The target is a DUF669 domain-containing protein from Parabacteroides, and the binder is a 92-residue minibinder.

Target sequence: MAKNKSKQNQFQLLSPEKYIRLKARNLPIEVCYVSDDWKDERGAVAEVIVVRRHAGGNYTFGVYVVDTLCLGVKHSVYRFNVPPDEYDDFVERTATDCGIKISYNEAHNFIYGAIAFAEEFGIKPDKSFALTQYILEEDTEEIPLIEYKYGRGGRPHLVAETSLEASKYIPILEESTGGDFGLEILEDRDVFDDDEFDDDEFDDEYDEEDNKTM

Starting binder sequence: RKEFEKKLSEELIRELEEDGDISEELKEDLETVLYVLFILVRKGIPLKKIRRILKRLLKSLSEEFGIDDKVFKKIFKAMFEALEEFEEEIEE

Here is the predicted structure of the unmutated complex.
Amino acid sequence: MAKNKSKQNQFQLLSPEKYIRLKARNLPIEVCYVSDDWKDERGAVAEVIVVRRHAGGNYTFGVYVVDTLCLGVKHSVYRFNVPPDEYDDFVERTATDCGIKISYNEAHNFIYGAIAFAEEFGIKPDKSFALTQYILEEDTEEIPLIEYKYGRGGRPHLVAETSLEASKYIPILEESTGGDFGLEILEDRDVFDDDEFDDDEFDDEYDEEDNKTM
Amino acid sequence: RKEFEKKLSEELIRELEEDGDISEELKEDLETVLYVLFILVRKGIPLKKIRRILKRLLKSLSEEFGIDDKVFKKIFKAMFEALEEFEEEIEE
Repeated sequence: MAKNKSKQNQFQLLSPEKYIRLKARNLPIEVCYVSDDWKDERGAVAEVIVVRRHAGGNYTFGVYVVDTLCLGVKHSVYRFNVPPDEYDDFVERTATDCGIKISYNEAHNFIYGAIAFAEEFGIKPDKSFALTQYILEEDTEEIPLIEYKYGRGGRPHLVAETSLEASKYIPILEESTGGDFGLEILEDRDVFDDDEFDDDEFDDEYDEEDNKTM
Repeated sequence: RKEFEKKLSEELIRELEEDGDISEELKEDLETVLYVLFILVRKGIPLKKIRRILKRLLKSLSEEFGIDDKVFKKIFKAMFEALEEFEEEIEE
């Protein structure tokens, strides 16, 4: 008789997405990691890793980028049925920045608390969470509540990495809060493309073309 | 004040349409950009920084819609002039 893995691969092969949606919650949770300074207001973004172990020794895990100031789950990815050597390499590569072990209850409440905070302002989790939520337990009252602080002083605070990200969320926050939100746009420190539209050079060229009436 | 913003936005879009057809998708995105920029002015972001944000947002739209450089420069100039007018209005 073939092992369950061989049988699954040969006869009842579920795509990774179907397996995660239907079966991943049957796998025991092995460990959860979180990034350094995950509870500090200085860290707008924390990473949480939730790891489940297959009976054959492989791993399935989710990585959740959690914005504690207003966006909730900003992004998430998964890896499915990863062999131990690849998993060990992943853990080693991330340990410097995301090596603090926490309980599942801490990881669960941290992630869903951030989601709930963001939803107060009309911000839903990133579309990637639609699948990766199935690596987490269902959010029910069976999970003991742990409350964390979100926002700055209880207010949403958008730290946008790009002008495009800012343009996506600023209207949502304006409408949901009546303008009562903090804002930082980090892109002003990137210099590569900023000088492409030098104001003096741009205006001079534009004025010349208007004068030529072409 | 919201009425002023609406009138300024409608005037800008009408001015841009005089130079050529603008798709409904581009018009909606430009209105969103202008709305965002008004919010930045109200939050006290310096116009110098807002100018850079506008350039980046319009560059993204230019890549998405294939906007000609001449049209891009007109849009940029018109939008930034609207922002200067808006800032003068709210300083009252």

All structures and binding effects described here are computed, and none has been measured.

Step 1: what happens if the binder, with the starting design as the reference, takes K43E/R51H/R56L/K77L, spread over helices 2, 3 and 4?

Result: predicted affinity decreases sharply, and the reference stays. There, K43 hydrogen-bonds to the backbone of the target's G179 and F181, while R56, R51 and K77 form salt bridges with E187, D203 and D207. The model finds no trustworthy pose for the variant, so its new contacts are unknown. Charge is a likely reason: four positive side chains leave an acidic surface, and E43 adds a negative one.

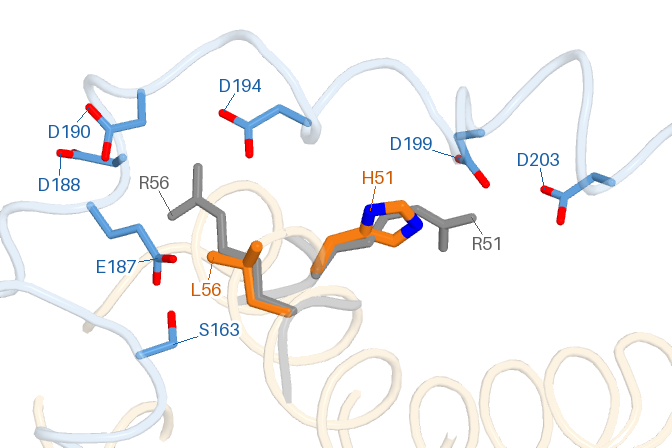
R56L and R51H, old side chains gray and new ones orange, with the target's S163, E187, D188, D190, D194, D199 and D203 in blue. Throughout, dashed lines are the polar contacts of just the one model drawn; the text counts only contacts that most of the models share.

Step 2: can bulkier or different greasy side chains serve, with I39Y on helix 2, L57F on helix 3 and K73F/F76M on helix 4?

Result: the variant is much less likely to bind, by the model, and is dropped. In the reference, I39 packs on the target's I170 and E174, L57 on S163, L164 and S167, K73 on F202 and Y206, and F76 on F202. Again no pose can be trusted. Larger rings at 39 and 57 may not fit where smaller side chains pack, though the four mutations can't be separated.

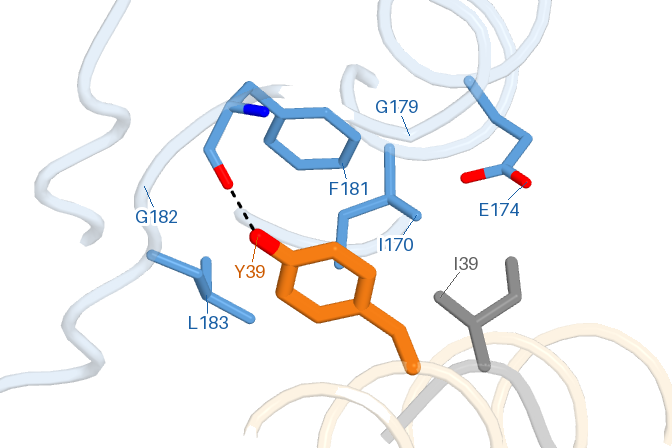
I39Y beside the target's I170, E174, G179, F181, G182 and L183.

Step 3: what of I39L/K43R on helix 2 with I53Y/K59I on helix 3, where two of the swaps keep the chemistry close?

Result: this scores far below the reference, which remains in place. I39 packs on the target's I170 and E174, and K43 holds the backbone of G179 and F181. I53 only grazes S163 and I185, and K59 has no steady contact. The variant's pose is too uncertain to read, so the contacts don't explain the size of the drop.

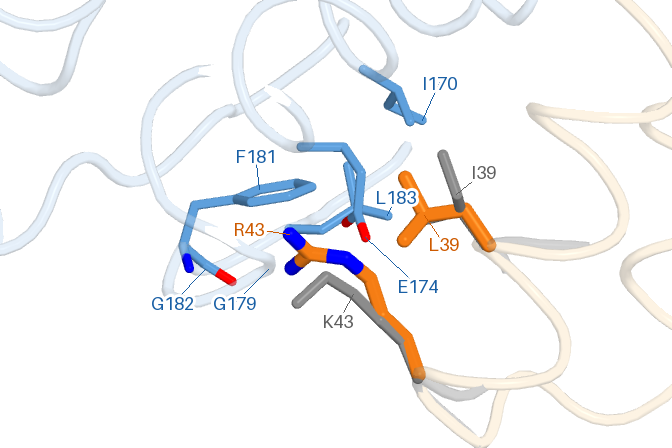
K43R and I39L beside the target's I170, E174, G179, F181, G182 and L183.

Step 4: how does the binder fare with K43S on helix 2, K55R on helix 3 and K70N/F76H on helix 4?

Result: the set is predicted to be strongly deleterious, so the reference is kept. This time the pose is readable, and it shifts. S43 merely brushes the target's L183, without K43's hydrogen bonds to the backbone of G179 and F181. H76 loses F202, N70 touches nothing steadily, and K73 lets go of Y206. R55 does gain F197, and L40 gains I185. Serine, short and uncharged, probably can't replace lysine's reach.

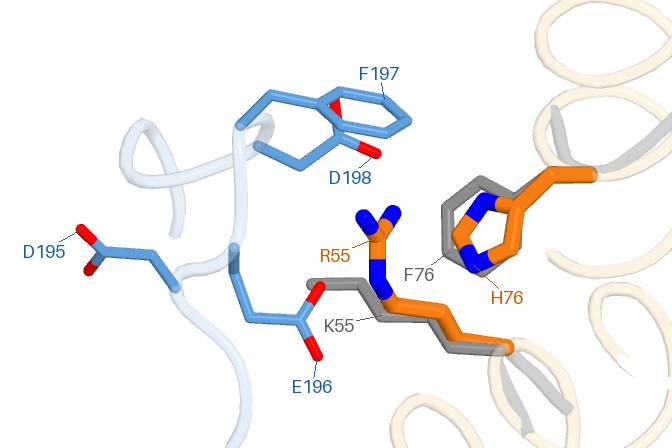
K55R and F76H, with the target's D195, E196, F197 and D198.

Step 5: suppose helix 2 takes I39N/K43S, helix 3 takes K55M and helix 4 takes K73Y. Better or worse?

Result: much worse, with predicted affinity dropping steeply, and the reference stands. I39 had packed on the target's I170 and E174, K43 had bonded to the backbone of G179 and F181, and K73 had packed on F202 and Y206; K55 was only grazing D198 and D199. No reliable pose shows what replaces them. Polar N39 is plausibly a poor partner for greasy I170, but it isn't tested alone.

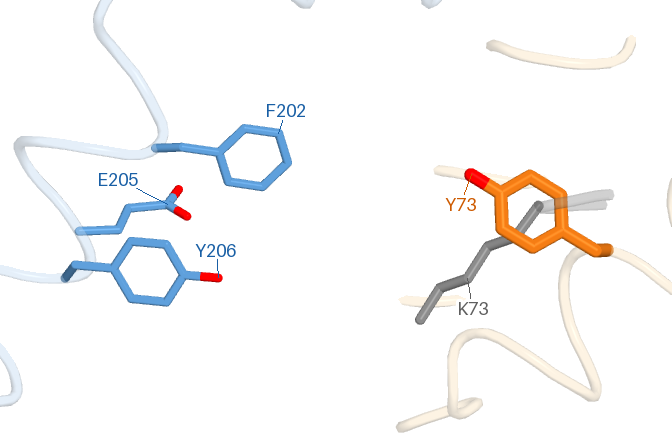
K73Y beside the target's F202, E205 and Y206.

Step 6: what do I45F, in the loop after helix 2, and D69R, on helix 4, do together?

Result: predicted affinity increases, and this variant becomes the reference. I45 had no steady contact, whereas F45 packs on the target's L183 and I185. R69, like D69, touches nothing steadily. The pose shifts at a price: R52 loses its salt bridge with D194, and K73 loses F202 and Y206. The likeliest gain is a large greasy ring meeting greasy L183 and I185, although D69R came along with it.

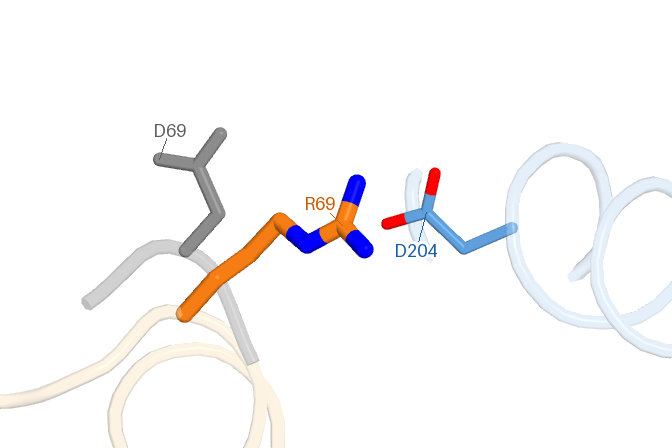
D69R, with the target's D204.

Step 7: does the new reference accept L40G on helix 2, K49F/R51H on helix 3 and K73R on helix 4?

Result: no, it is far less likely to bind, by the model, and the reference holds. R73 gains salt bridges with the target's D203 and E205, and H51 grazes D198. But G40 gives up L40's light contacts with I170, L183 and I185, and F49 touches nothing steadily. Elsewhere, Y35 loses its hydrogen bond to E175 and R56 its packing on S163. The new salt bridges apparently don't make up for these losses.

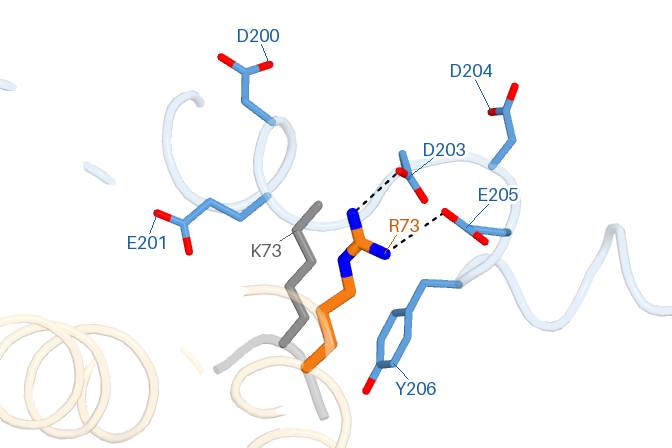
K73R, with the target's D200, E201, D203, D204, E205 and Y206.

Step 8: what follows from K49Q/R51K/R56N on helix 3 and F76H on helix 4?

Result: the combination is predicted to be beneficial and is carried forward as the reference. R56 had a salt bridge with the target's E187; N56 instead hydrogen-bonds to S163, E187 and D188. Q49 hydrogen-bonds to the backbone of I185, and H76 packs on F202, which F76 no longer did. K51 stays without contact, while I53 gains I185 and K73 regains F202. Short polar side chains may suit this mixed polar patch, but no single mutation can claim the gain.

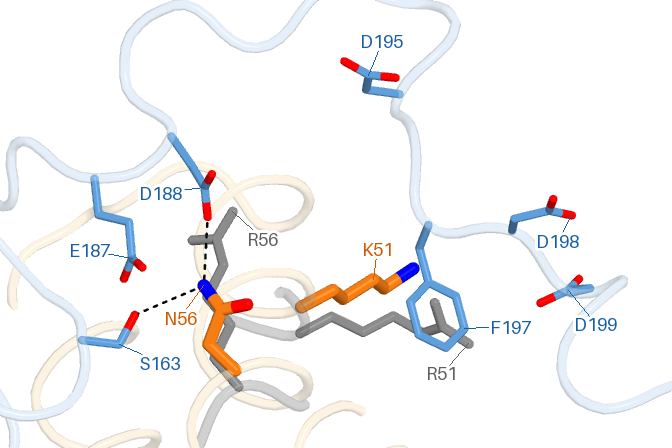
R56N and R51K beside the target's S163, E187, D188, D195, F197, D198 and D199.

Step 9: is there more to find in K2F on helix 1, R42M on helix 2, F45I in the loop and K77R on helix 4?

Result: the set is predicted to be neutral, so the reference is unchanged. F2 newly packs on the target's E174, while M42 loses R42's salt bridge with that same residue. I45 only brushes L183, where F45 packed on both L183 and I185. R77 grazes F202, D203 and Y206 instead of packing on Y206. Gains and losses may simply cancel.

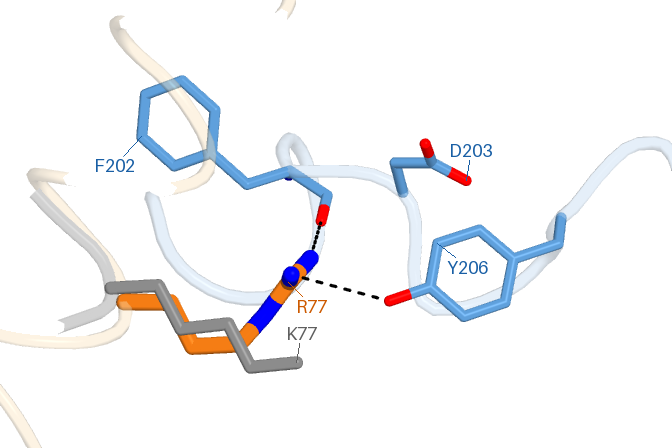
K77R, with the target's F202, D203 and Y206.

Step 10: would a larger ring on helix 2, L40F, help alongside K48R/R52Q/K55N on helix 3?

Result: the variant scores below the reference and is set aside. F40 does pack on the target's A166, I170, L183 and I185. Yet R48 loses E196, Q52 loses D188, and N55 trades a salt bridge with E201 for packing on F197. The pose shifts, and F45 loses I185. One well-packed ring probably doesn't repay the loss of charged contacts.

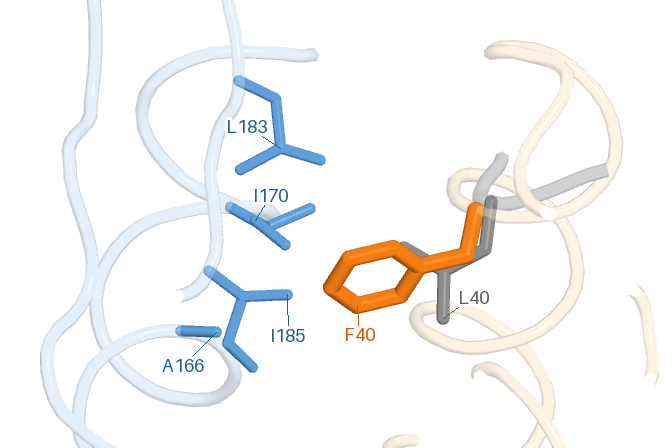
L40F beside the target's A166, I170, L183 and I185.

Step 11: what if greasy side chains shrink at F45L in the loop and L57V on helix 3, joined there by K51F/R52M?

Result: predicted affinity decreases by a wide margin, leaving the reference in place. L45 only grazes the target's L183 and I185, and V57 keeps S163 and L164 but loses S167. M52 moves from D188 to E187, and F51 has no steady contact. Smaller side chains likely cover less greasy surface, but the blame is shared among four mutations.

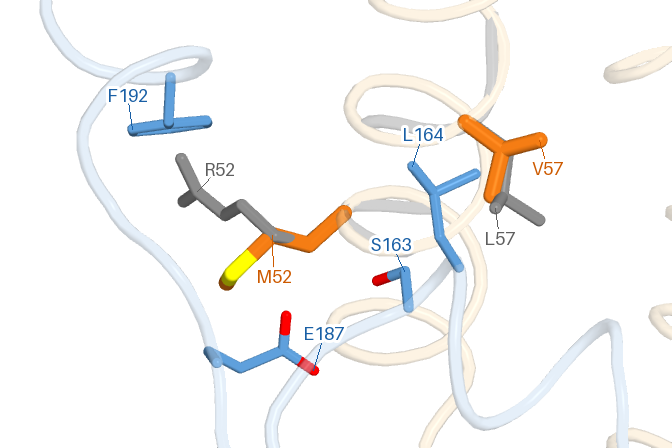
L57V and R52M, with the target's S163, L164, E187 and F192.

Step 12: and F45M with L57Y, just two mutations?

Result: still strongly deleterious by prediction, and the reference stays. Y57 keeps L57's packing on the target's S163, L164 and S167 and adds a hydrogen bond to the backbone of S163. M45, however, barely meets I185, and elsewhere I53 loses I185 and N56 loses S163. An added hydrogen bond evidently doesn't guarantee a better score; F45's lost packing may weigh more.

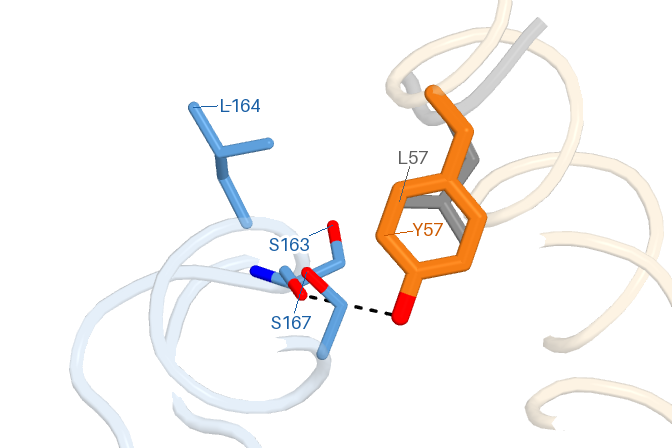
L57Y beside the target's S163, L164 and S167.

Step 13: should position 56 on helix 3 return to arginine, as N56R, with I13M on helix 1?

Result: the model sees no real change, and the reference is retained. R56 packs on the target's S163 and E187 and forms salt bridges with E187 and D194, but it also sits near R189, a like charge. I53 loses I185, K77 gains F202, and position 13 has no steady contact either way. Attraction and repulsion may offset each other.

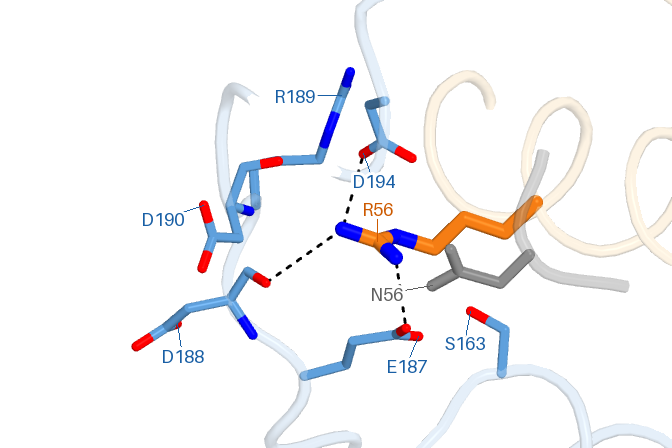
N56R, with the target's S163, E187, D188, R189, D190 and D194.

Step 14: how much does trimming I39V on helix 2, with R52Q on helix 3, matter?

Result: hardly at all; the pair is predicted to be neutral, and the reference continues. V39 still packs on the target's I170 and E174, and Q52 still packs on D188, though the pose shifts and K43 loses L183. Valine is greasy like isoleucine, which probably explains why it is tolerated.

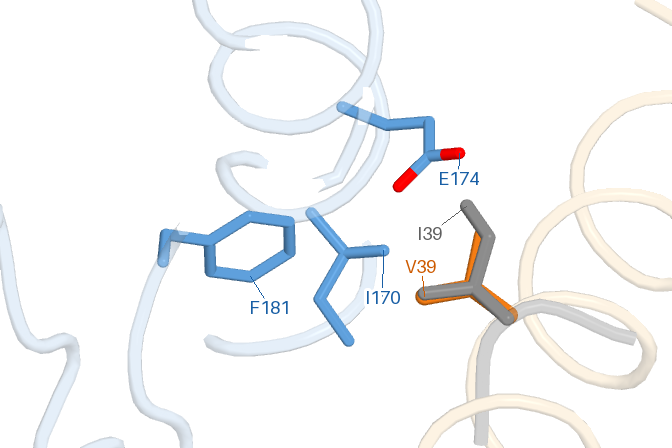
I39V beside the target's I170, E174 and F181.

Step 15: can S60H on helix 3 and D68E in the loop before helix 4 add anything?

Result: nothing the model can distinguish, so the reference doesn't move. H60 packs on the target's L164, which S60 only grazed, but L57 loses that same residue. K77 and F80 gain F202, and position 68 stays out of contact. One contact on L164 seems to replace another.

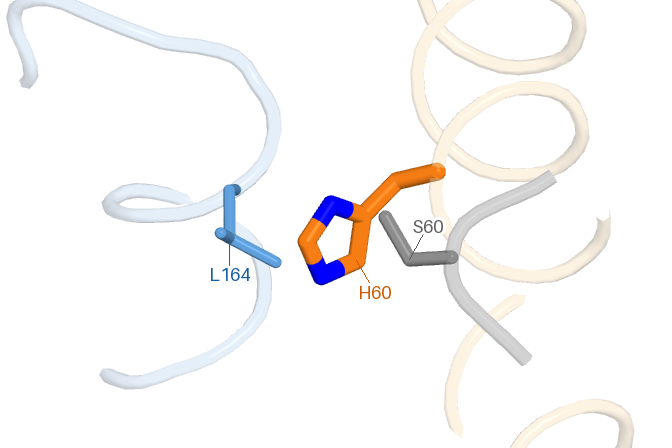
S60H, with the target's L164.

Step 16: what comes of F45I in the loop, L57F on helix 3 and K73R/F80W on helix 4?

Result: this variant scores far below the reference and is rejected. I45 keeps the target's L183 but loses I185, and F57 loses L164. R73 swaps packing on F202 and E205 for a salt bridge with D203, while W80 touches nothing steadily. Q49 and L40 pick up contacts, but V36 loses I170 and N56 loses S163. Reduced greasy packing is a plausible cause, not an isolated one.

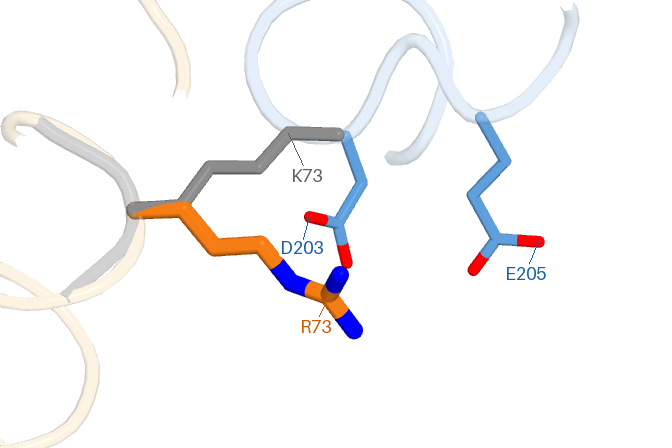
K73R beside the target's D203 and E205.

Step 17: what does I53A on helix 3 do, with R69K on helix 4?

Result: the pair is predicted to be deleterious, and the reference is kept. I53 packs on the target's I185, but A53 only skims S163. N56 also loses its hydrogen bond to S163, while L40 gains I185. Position 69 has no steady contact before or after. Alanine is probably too small to fill isoleucine's place.

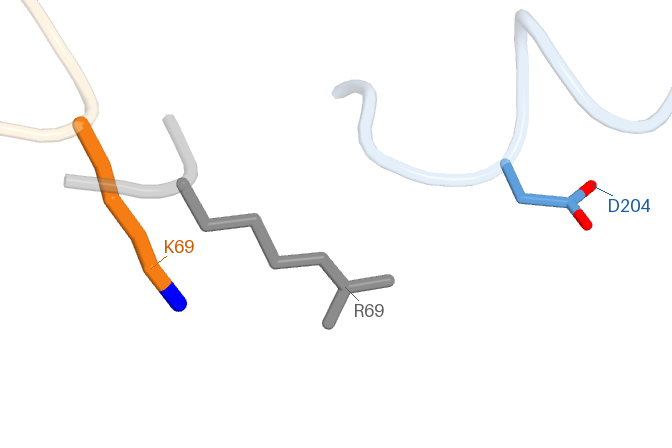
R69K, with the target's D204.

The best design overall is the one from step 8, carrying I45F/D69R/K49Q/R51K/R56N/F76H relative to the start, and it is predicted to bind better than the starting design.

Best binder sequence: RKEFEKKLSEELIRELEEDGDISEELKEDLETVLYVLFILVRKGFPLKQIKRILKNLLKSLSEEFGIDRKVFKKIHKAMFEALEEFEEEIEE

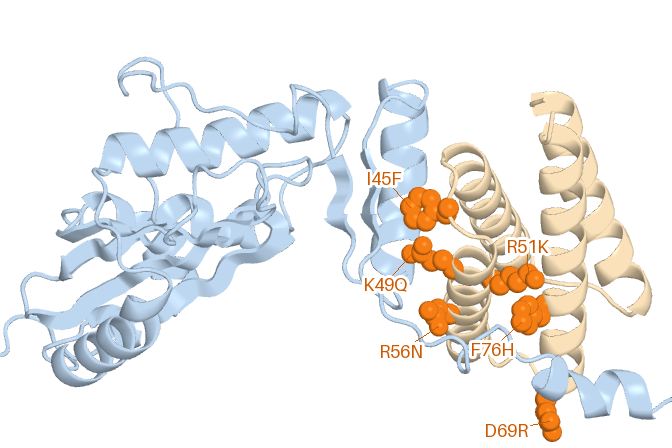
The whole complex, target pale blue and binder pale orange, with side chains that differ from the start as orange spheres.

So what does this target want from a binder? The predictions favor a greasy core ringed by polar and positive side chains. On helix 2, position 39 wants a medium greasy side chain against I170 and E174; valine passes, while leucine, tyrosine and asparagine appear only in failing sets. K43 looks worth keeping for the backbone of G179 and F181, since every set replacing it fails. F45 suits L183 and I185; smaller side chains there never improve the score, though isoleucine appears once in a neutral set. On helix 3, keep I53 and L57: every set altering either scores lower, even when L57 gains an aromatic ring. Position 56 accepts asparagine or arginine, both able to engage E187, whereas leucine appears in a failing set. Near the target's acidic stretch, K55 and K73 seem best left as lysine, and extra negative charge is best avoided. Most of these mutations came in groups, so treat each preference as a lead to test alone.